# Recognizing a helix and its neighbouring loops on Death on curing protein

The site considered here, on Death on curing protein from Planctomycetota, mixes two kinds of chemistry. Aromatic and aliphatic side chains, which tend to avoid water, lie among arginines, histidines and loop backbones, which need either water or a polar partner. A binder has to cover the first kind without stranding the second.

The target sequence is: MVEIVVSSPAEQEYAEALTWYAQRSPRVAQRFDDDFDQSLRLIAATPERFAKCDARHRFFLMRHFPYQIIYRNDATYLTVVAVAHTSREPEYWQGR

The starting design, a 68-residue minibinder, is: NDNYDMKTADSIKAFLRSLGIDRFSVEELSKSQFGAPVFLIEANGDYFVVDAIDSDENNRDLIRRRLQ

Co-folded model of the target and the binder:
């Protein structure tokens, strides 16, 4: 499996989402965390399987939540660039 | 199928029934900071979280793909 590194901006986005769910339902927050973990495992197992959103980046739509994981292949490892709510403007993470 | 808004628990339930799904739960978790509600939908041994800030078309499509 390929190693995944979560960038600081993506980690912040994940933490904000997790906190939002936890303030409303700890059960749903746990589900979000589990779904995120599974998403990263699927990405690491077959990193070239998921659709490109530009020349360097691919995205993975989380199965249970309205979030996308934006990532790129940096040869030695994959970098998660964003954990983006589906309502965010496309490509707002460009420049990361 | 394509007439149901995804803005209330009742309209989401009606959409689920229109798909032939007759055992489900729909729970409003909260409203987002933008005032749009977020729902937890459970059906067919699975679940999906819907944010009403997203378009009704997109939310209907996701529900079809995940829960049918």

The binder meets the site with three strands, a loop and its second helix. Each candidate is made from the best design so far and compared with it. All structures and outcomes here are a structural model's predictions, plausible but untested by experiment.

## The strands facing the target's helix

The first candidate has threonine in place of Tyr47, on the binder's third strand, and is predicted to bind worse. The tyrosine lies against the target's Arg31, His64 and Phe65, spanning helix and loop, while its backbone hydrogen-bonds to His64. Threonine touches and hydrogen-bonds to Arg31 but loses the loop, probably for lack of reach.

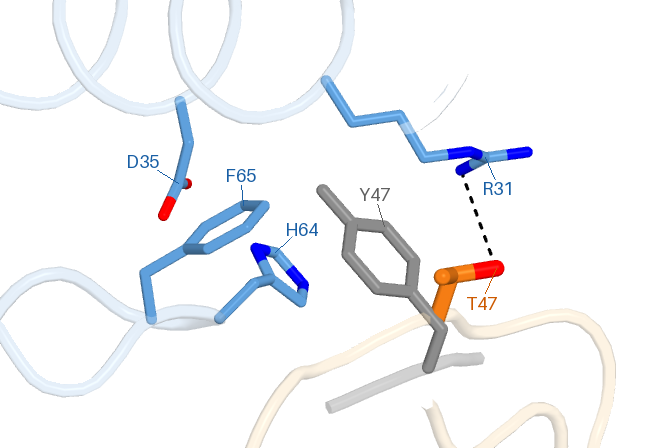
Threonine (orange) in place of the binder's Tyr47 (gray), with target residues Arg31, Asp35, His64 and Phe65 in blue. Each close-up shows one of several predicted models, with close polar atoms joined by dashes; some don't hold up in repeat predictions, and the text doesn't count them.

With tyrosine in place of Leu29, on the first strand, the modelled interface deteriorates sharply. Leucine rests on the target's Val28. The ring keeps that contact and adds the target's Arg24 and Ser25, while the binder's Ser30 loses its packing with Arg24. The extra bulk may disturb how the strand sits on the helix.

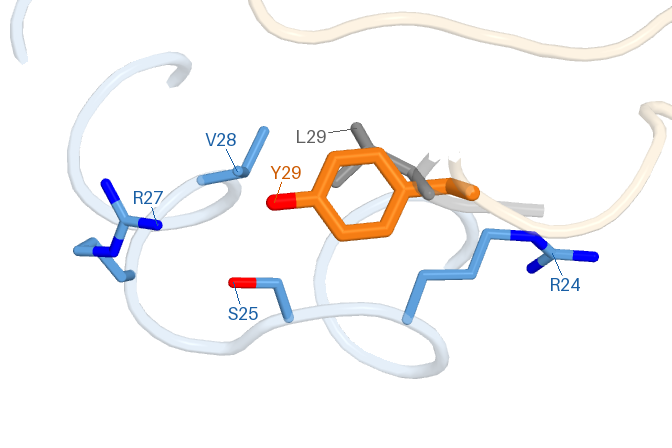
Tyrosine in place of Leu29, with the target's Arg24, Ser25, Arg27 and Val28.

Serine in place of Tyr47 comes out far behind in the prediction. Like threonine, it hydrogen-bonds to the target's Arg31, but it retains none of the ring's packing, and the salt bridge from the binder's Asp46 to the target's Arg63 also goes. A hydrogen bond seems poor compensation for so much lost surface.

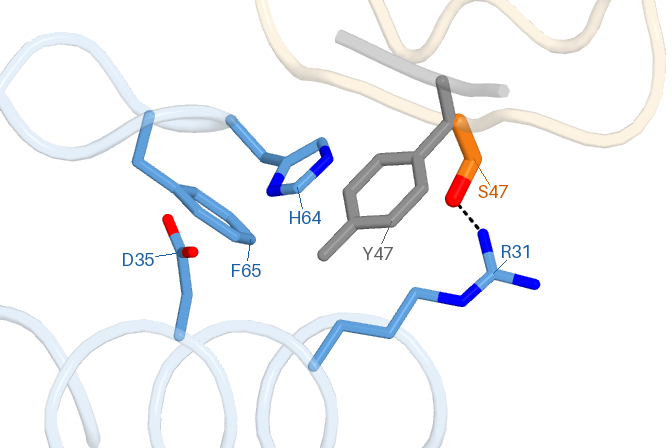
Serine in place of Tyr47, with the target's Arg31, His64 and Phe65.

## Along the target's loops

Two third-strand swaps come together, threonine in place of Phe48 and glutamate in place of Asp51, and predicted binding is reduced. Phenylalanine covers the target's Arg63 and His64, whereas threonine only grazes His64. Glutamate keeps aspartate's hydrogen bond to the target's His85 and also reaches its Tyr21 and Pro66. This candidate alone cannot show which swap is responsible.

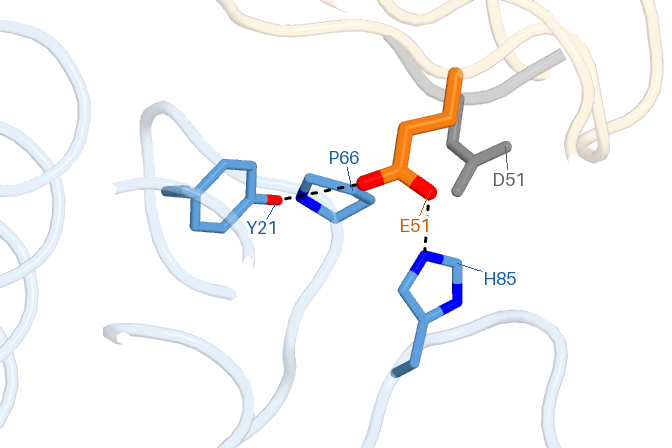
Glutamate in place of Asp51, with the target's Tyr21, Pro66 and His85.

Tyrosine in place of Leu62, in the binder's second helix, leaves predicted binding essentially unchanged. Leucine hardly meets the target, while tyrosine hydrogen-bonds to the backbone of the target's Arg63, His64 and Phe65 and lies against the first two. The binder's Phe48 loses its hold on that same pair, so one ring may simply be replacing another. The swap is not kept.

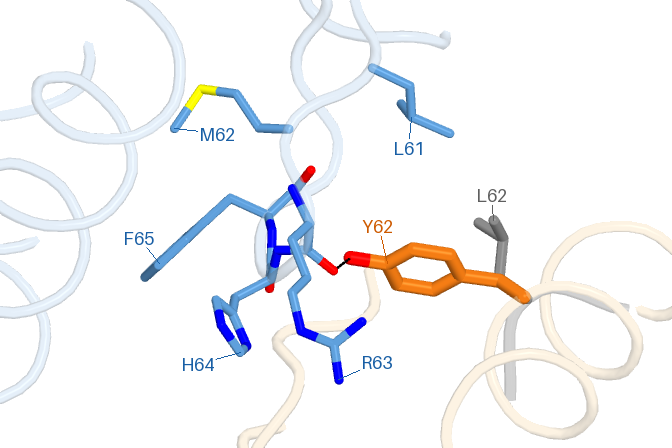
Tyrosine in place of Leu62, with the target's residues Leu61 to Phe65.

Phenylalanine in place of Tyr47 comes out about level in the prediction. Its ring still touches the target's Arg31, His64 and Phe65, although the hydrogen bond from its backbone to His64 is absent. Set beside threonine and serine, this suggests that the ring matters much more than the hydroxyl. Tyrosine stays.

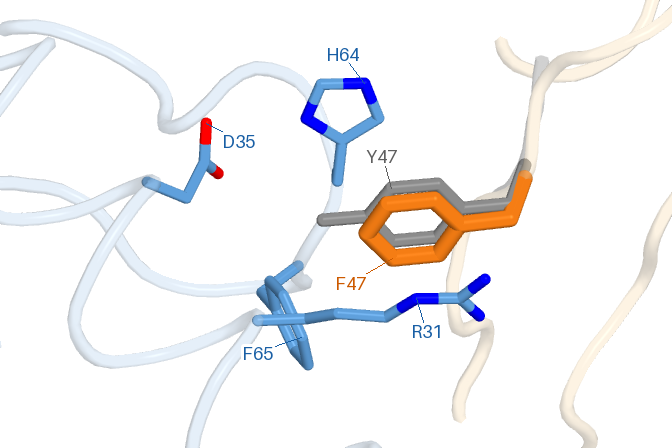
Phenylalanine in place of Tyr47, with the target's Arg31, His64 and Phe65.

A candidate with tyrosine in place of Asp51 is predicted to bind far worse. Aspartate sits against the target's His85 and hydrogen-bonds to it. With tyrosine, the model finds no reliable arrangement for the complex, so new contacts cannot be described. A large neutral ring may fit badly where a short acid serves.

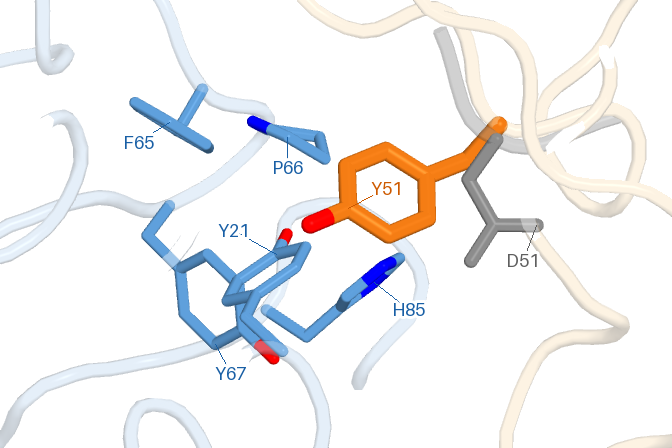
Tyrosine in place of Asp51, laid onto the earlier design's pose, with the target's Tyr21, Pro66 and His85.

Asparagine in place of Val49, also on the third strand, greatly reduces predicted binding. Valine nestles against the target's Phe65 and Pro66, and its backbone pairs with that of the target's His64. The variant cannot be placed with confidence, but burying a polar amide against these nonpolar groups would plausibly be costly.

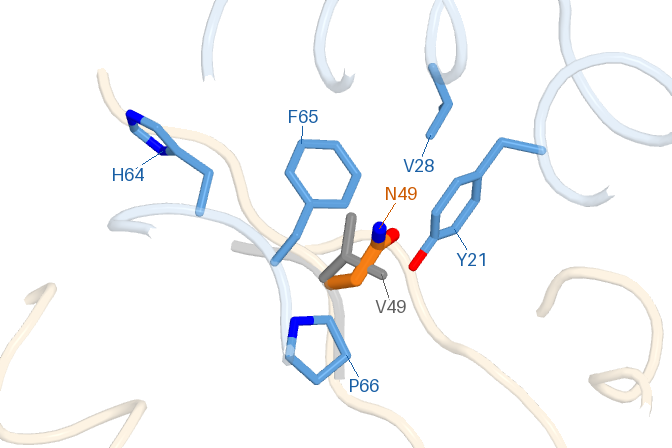
Asparagine in place of Val49, laid onto the earlier design's pose, with the target's His64, Phe65 and Pro66.

Glutamate in place of Asp51, now on its own, comes out behind in the prediction. It again keeps the target's His85, adds a hydrogen bond to Tyr21 and touches Pro66, so the contacts do not explain the loss. This swap could account for the earlier result with Thr48.

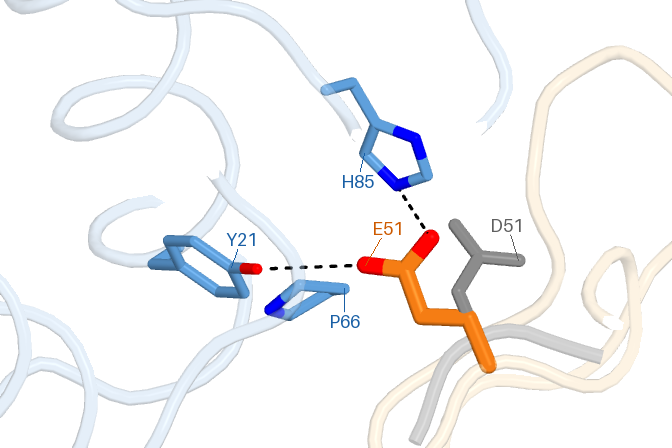
Glutamate in place of Asp51, beside the target's Tyr21, Pro66 and His85.

With lysine in place of Val38 and methionine in place of Val49, the modelled interface deteriorates severely. Val38, on the second strand, normally touches the target's Trp20, and Val49 its Phe65 and Pro66. No dependable pose emerges for the variant. The new charge, the longer side chain at position 49, or both could be at fault.

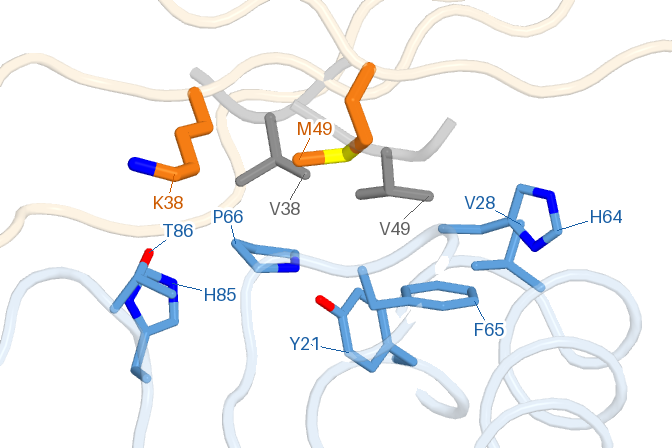
Methionine in place of Val49 and lysine in place of Val38, with target residues including Tyr21, Phe65, Pro66 and His85.

Tryptophan in place of Val49 is predicted to bind much worse. The binder's position is again uncertain. Where valine fits against the target's Phe65 and Pro66, an indole is probably too large to let the two backbones pair.

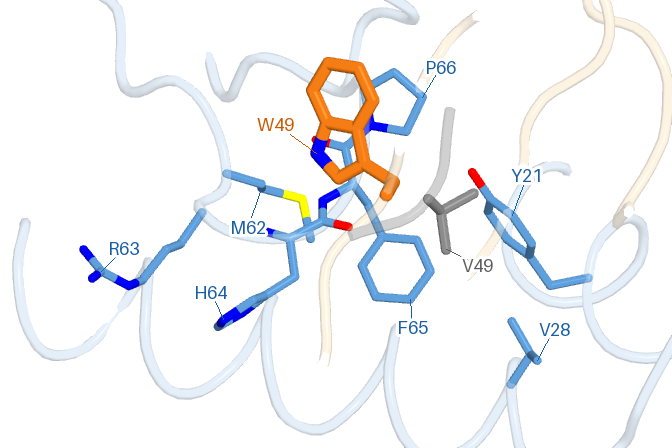
Tryptophan in place of Val49, with target residues including Tyr21, His64, Phe65 and Pro66.

With valine in place of Arg66, in the binder's second helix, the modelled interface improves. The arginine hydrogen-bonds to the backbone of the target's Arg63 but also brings two positive charges close together. Valine keeps contact with Arg63 without the charge, and the binder's Arg65 now hydrogen-bonds to the backbone of the target's Met62 and Arg63. Relief of repulsion is a likely reason, and this becomes the best design so far.

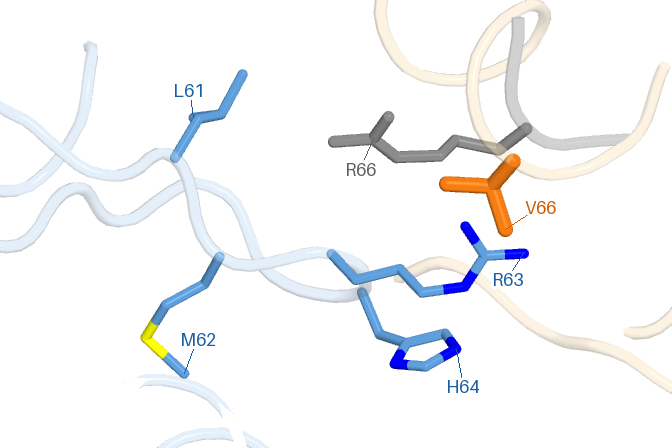
Valine in place of Arg66, with the target's Leu61, Met62, Arg63 and His64.

On that new background, leucine in place of Val49 falls far behind in the prediction. It preserves the backbone pairing with the target's His64 and the contact with Phe65, but trades the target's Pro66 for Tyr21 and Val28. The binder's Arg65 and Val66 both lose their contacts with the target's Arg63. Even one added carbon, with a different branch point, seems enough to shift the binder.

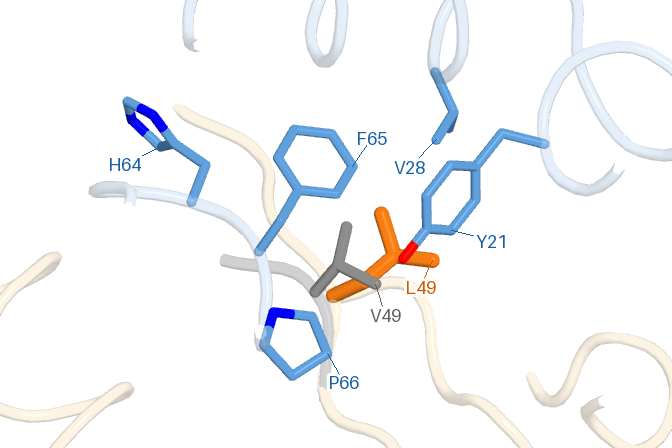
Leucine in place of Val49, with the target's Tyr21, Val28, His64, Phe65 and Pro66.

## The flanks of the site and the strands between them

Glycine in place of Ser30, on the first strand, is predicted to bind better. Serine lies against the target's Trp20 and Arg24, which glycine scarcely reaches. However, the binder's Leu29 now meets Trp20, and the backbone of its Lys31 hydrogen-bonds to that residue. Removing the side chain apparently lets the strand settle against the indole. Gly30 is carried forward with Val66.

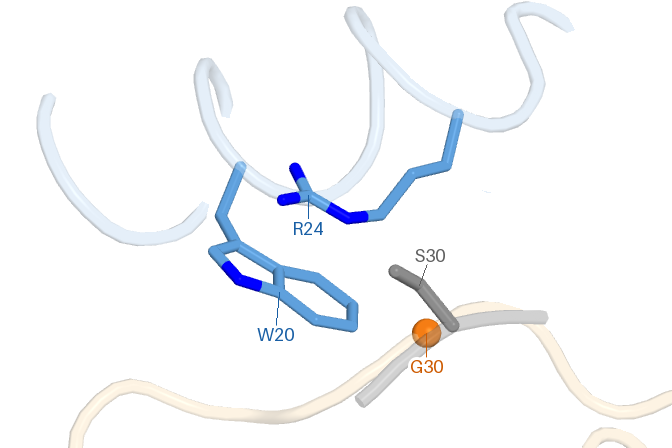
Glycine in place of Ser30, with the target's Trp20 and Arg24.

Alanine in place of Leu40, together with glutamate in place of Asp54, reduces predicted binding. On the second strand, leucine only brushes the target's Val28 and Arg31, and alanine only Val28. In the binder's loop, aspartate hydrogen-bonds to the target's Thr86, and glutamate adds Ser87. Contacts are mostly gained, so they offer no clear explanation, and neither swap can be singled out.

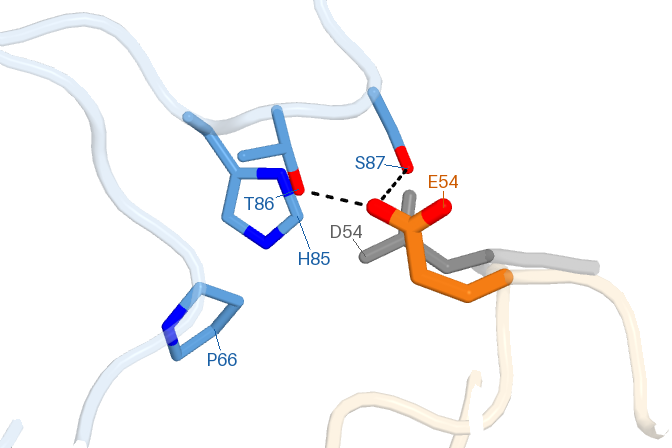
Glutamate in place of Asp54, with the target's Pro66, His85, Thr86 and Ser87.

The next candidate carries aspartate in place of Glu42 and tyrosine in place of Asp46, and the modelled interface deteriorates. From the second strand, glutamate forms salt bridges with the target's Arg27 and Arg31, whereas the shorter aspartate reaches only Arg31. On the third strand, Asp46 pairs with the target's Arg63 and hydrogen-bonds to His64, while tyrosine finds no lasting partner. Lost charge pairing at either position could explain the result.

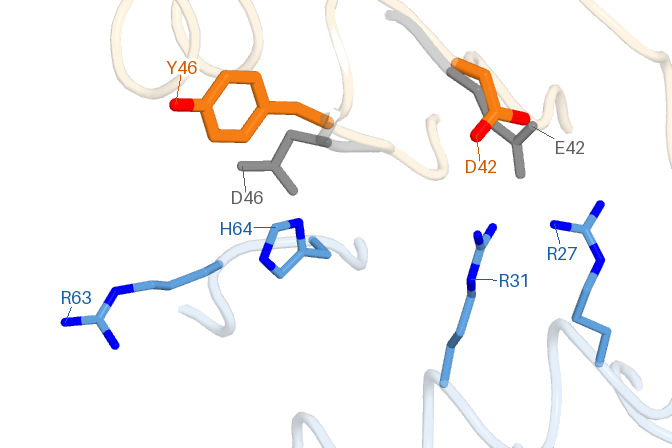
Aspartate in place of Glu42 and tyrosine in place of Asp46, with the target's Arg27, Arg31, Arg63 and His64.

Histidine in place of Tyr47 is predicted to bind worse. It keeps the target's Arg31 but loses His64 and Phe65, and the binder's Asp46 gives up its salt bridge to the target's Arg63. Aromatic character alone appears insufficient when the ring is smaller and more polar.

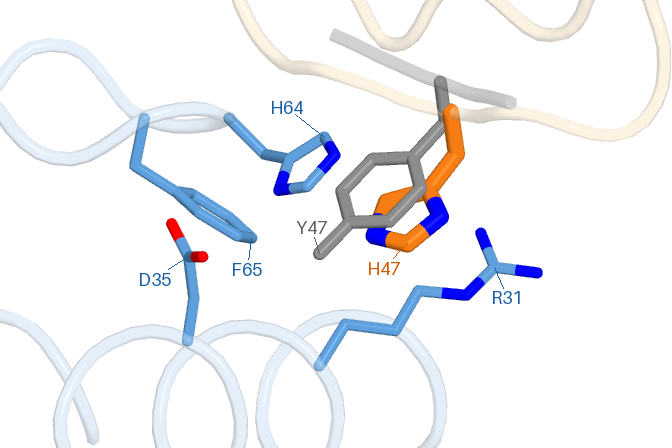
Histidine in place of Tyr47, with the target's Arg31, His64 and Phe65.

With valine in place of Phe48 and alanine in place of Ile53, predicted binding is improved. Phenylalanine rests on the target's Arg63 and His64, and isoleucine, in the binder's loop, on the target's Ser87. Their smaller replacements make only glancing contact. Meanwhile the binder's Phe34 comes against Ser87, and the backbone of its Asp54 hydrogen-bonds to that serine. Less bulk may let the loops seat more closely, though the credit cannot be divided. Both swaps are kept.

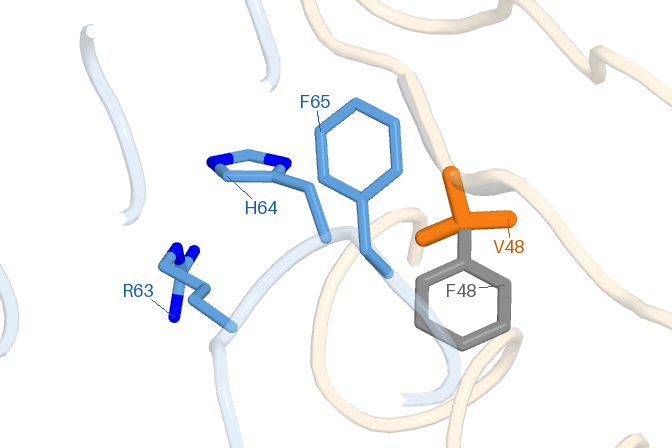
Valine in place of Phe48, with the target's Arg63, His64 and Phe65.

Glutamate in place of Gln33, combined with phenylalanine in place of Tyr47, makes no appreciable difference to predicted binding. Glutamine, in a binder loop, just skims the target's His85, and glutamate has no consistent contact. Phenylalanine again reproduces tyrosine's packing on the target's Arg31, His64 and Phe65. Neither swap is adopted.

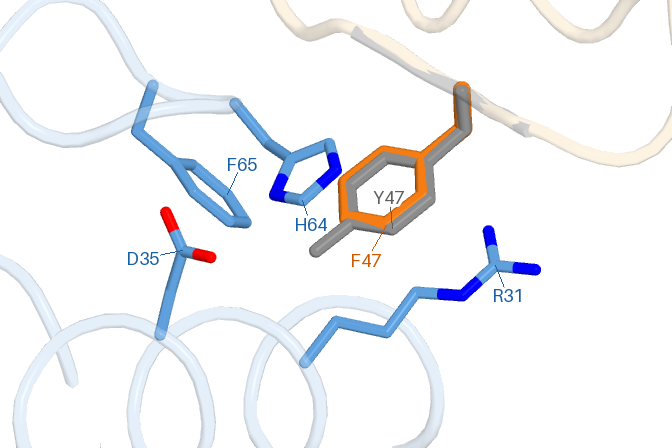
Phenylalanine in place of Tyr47, beside the target's Arg31, Asp35, His64 and Phe65.

## The interface as a whole

The best design overall carries glycine in place of Ser30, valine in place of Phe48, alanine in place of Ile53 and valine in place of Arg66. It is predicted to bind far better than the start, and its interface is modelled with confidence.

Its sequence is: NDNYDMKTADSIKAFLRSLGIDRFSVEELGKSQFGAPVFLIEANGDYVVVDAADSDENNRDLIRRVLQ

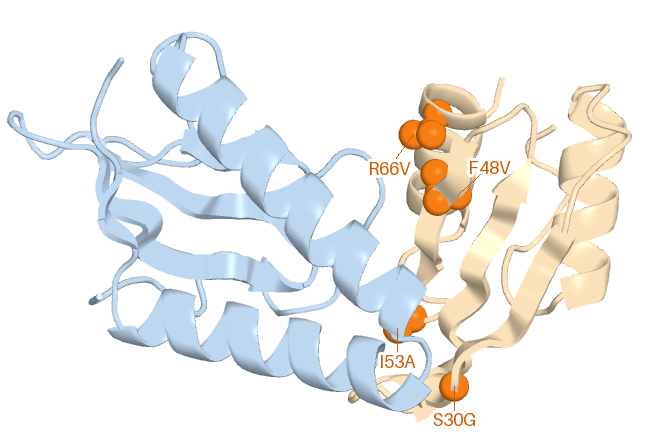
The final complex, with the target pale blue, the binder pale orange and the side chains that differ from the start as orange spheres.

The predictions favor a binder anchored by its third strand. Binder position 49 pairs its backbone with the target's His64 and calls for compact, nonpolar valine against the target's Tyr21, Phe65 and Pro66. Position 47 needs a tyrosine or phenylalanine ring to span the target's Arg31, His64 and Phe65. Around this core, the favored designs keep acids of suitable length: Glu42 for the target's Arg27 and Arg31, Asp46 for its Arg63, Asp51 for its His85, and Asp54 for its Thr86 and Ser87. Of these acids, only Asp51 is tested on its own.

At the edges, the predictions favor modest side chains. The binder's Leu29 and Val38 cover the target's Trp20, with glycine at position 30 making room, and uncharged valine at position 66 faces the target's Arg63. Smaller residues at 48 and 53 are favored as a pair. The things to avoid in the binder are larger or polar residues at 49, small polar ones at 47, extra bulk at 29 or 51, and a positive charge pressed against the target's Arg63.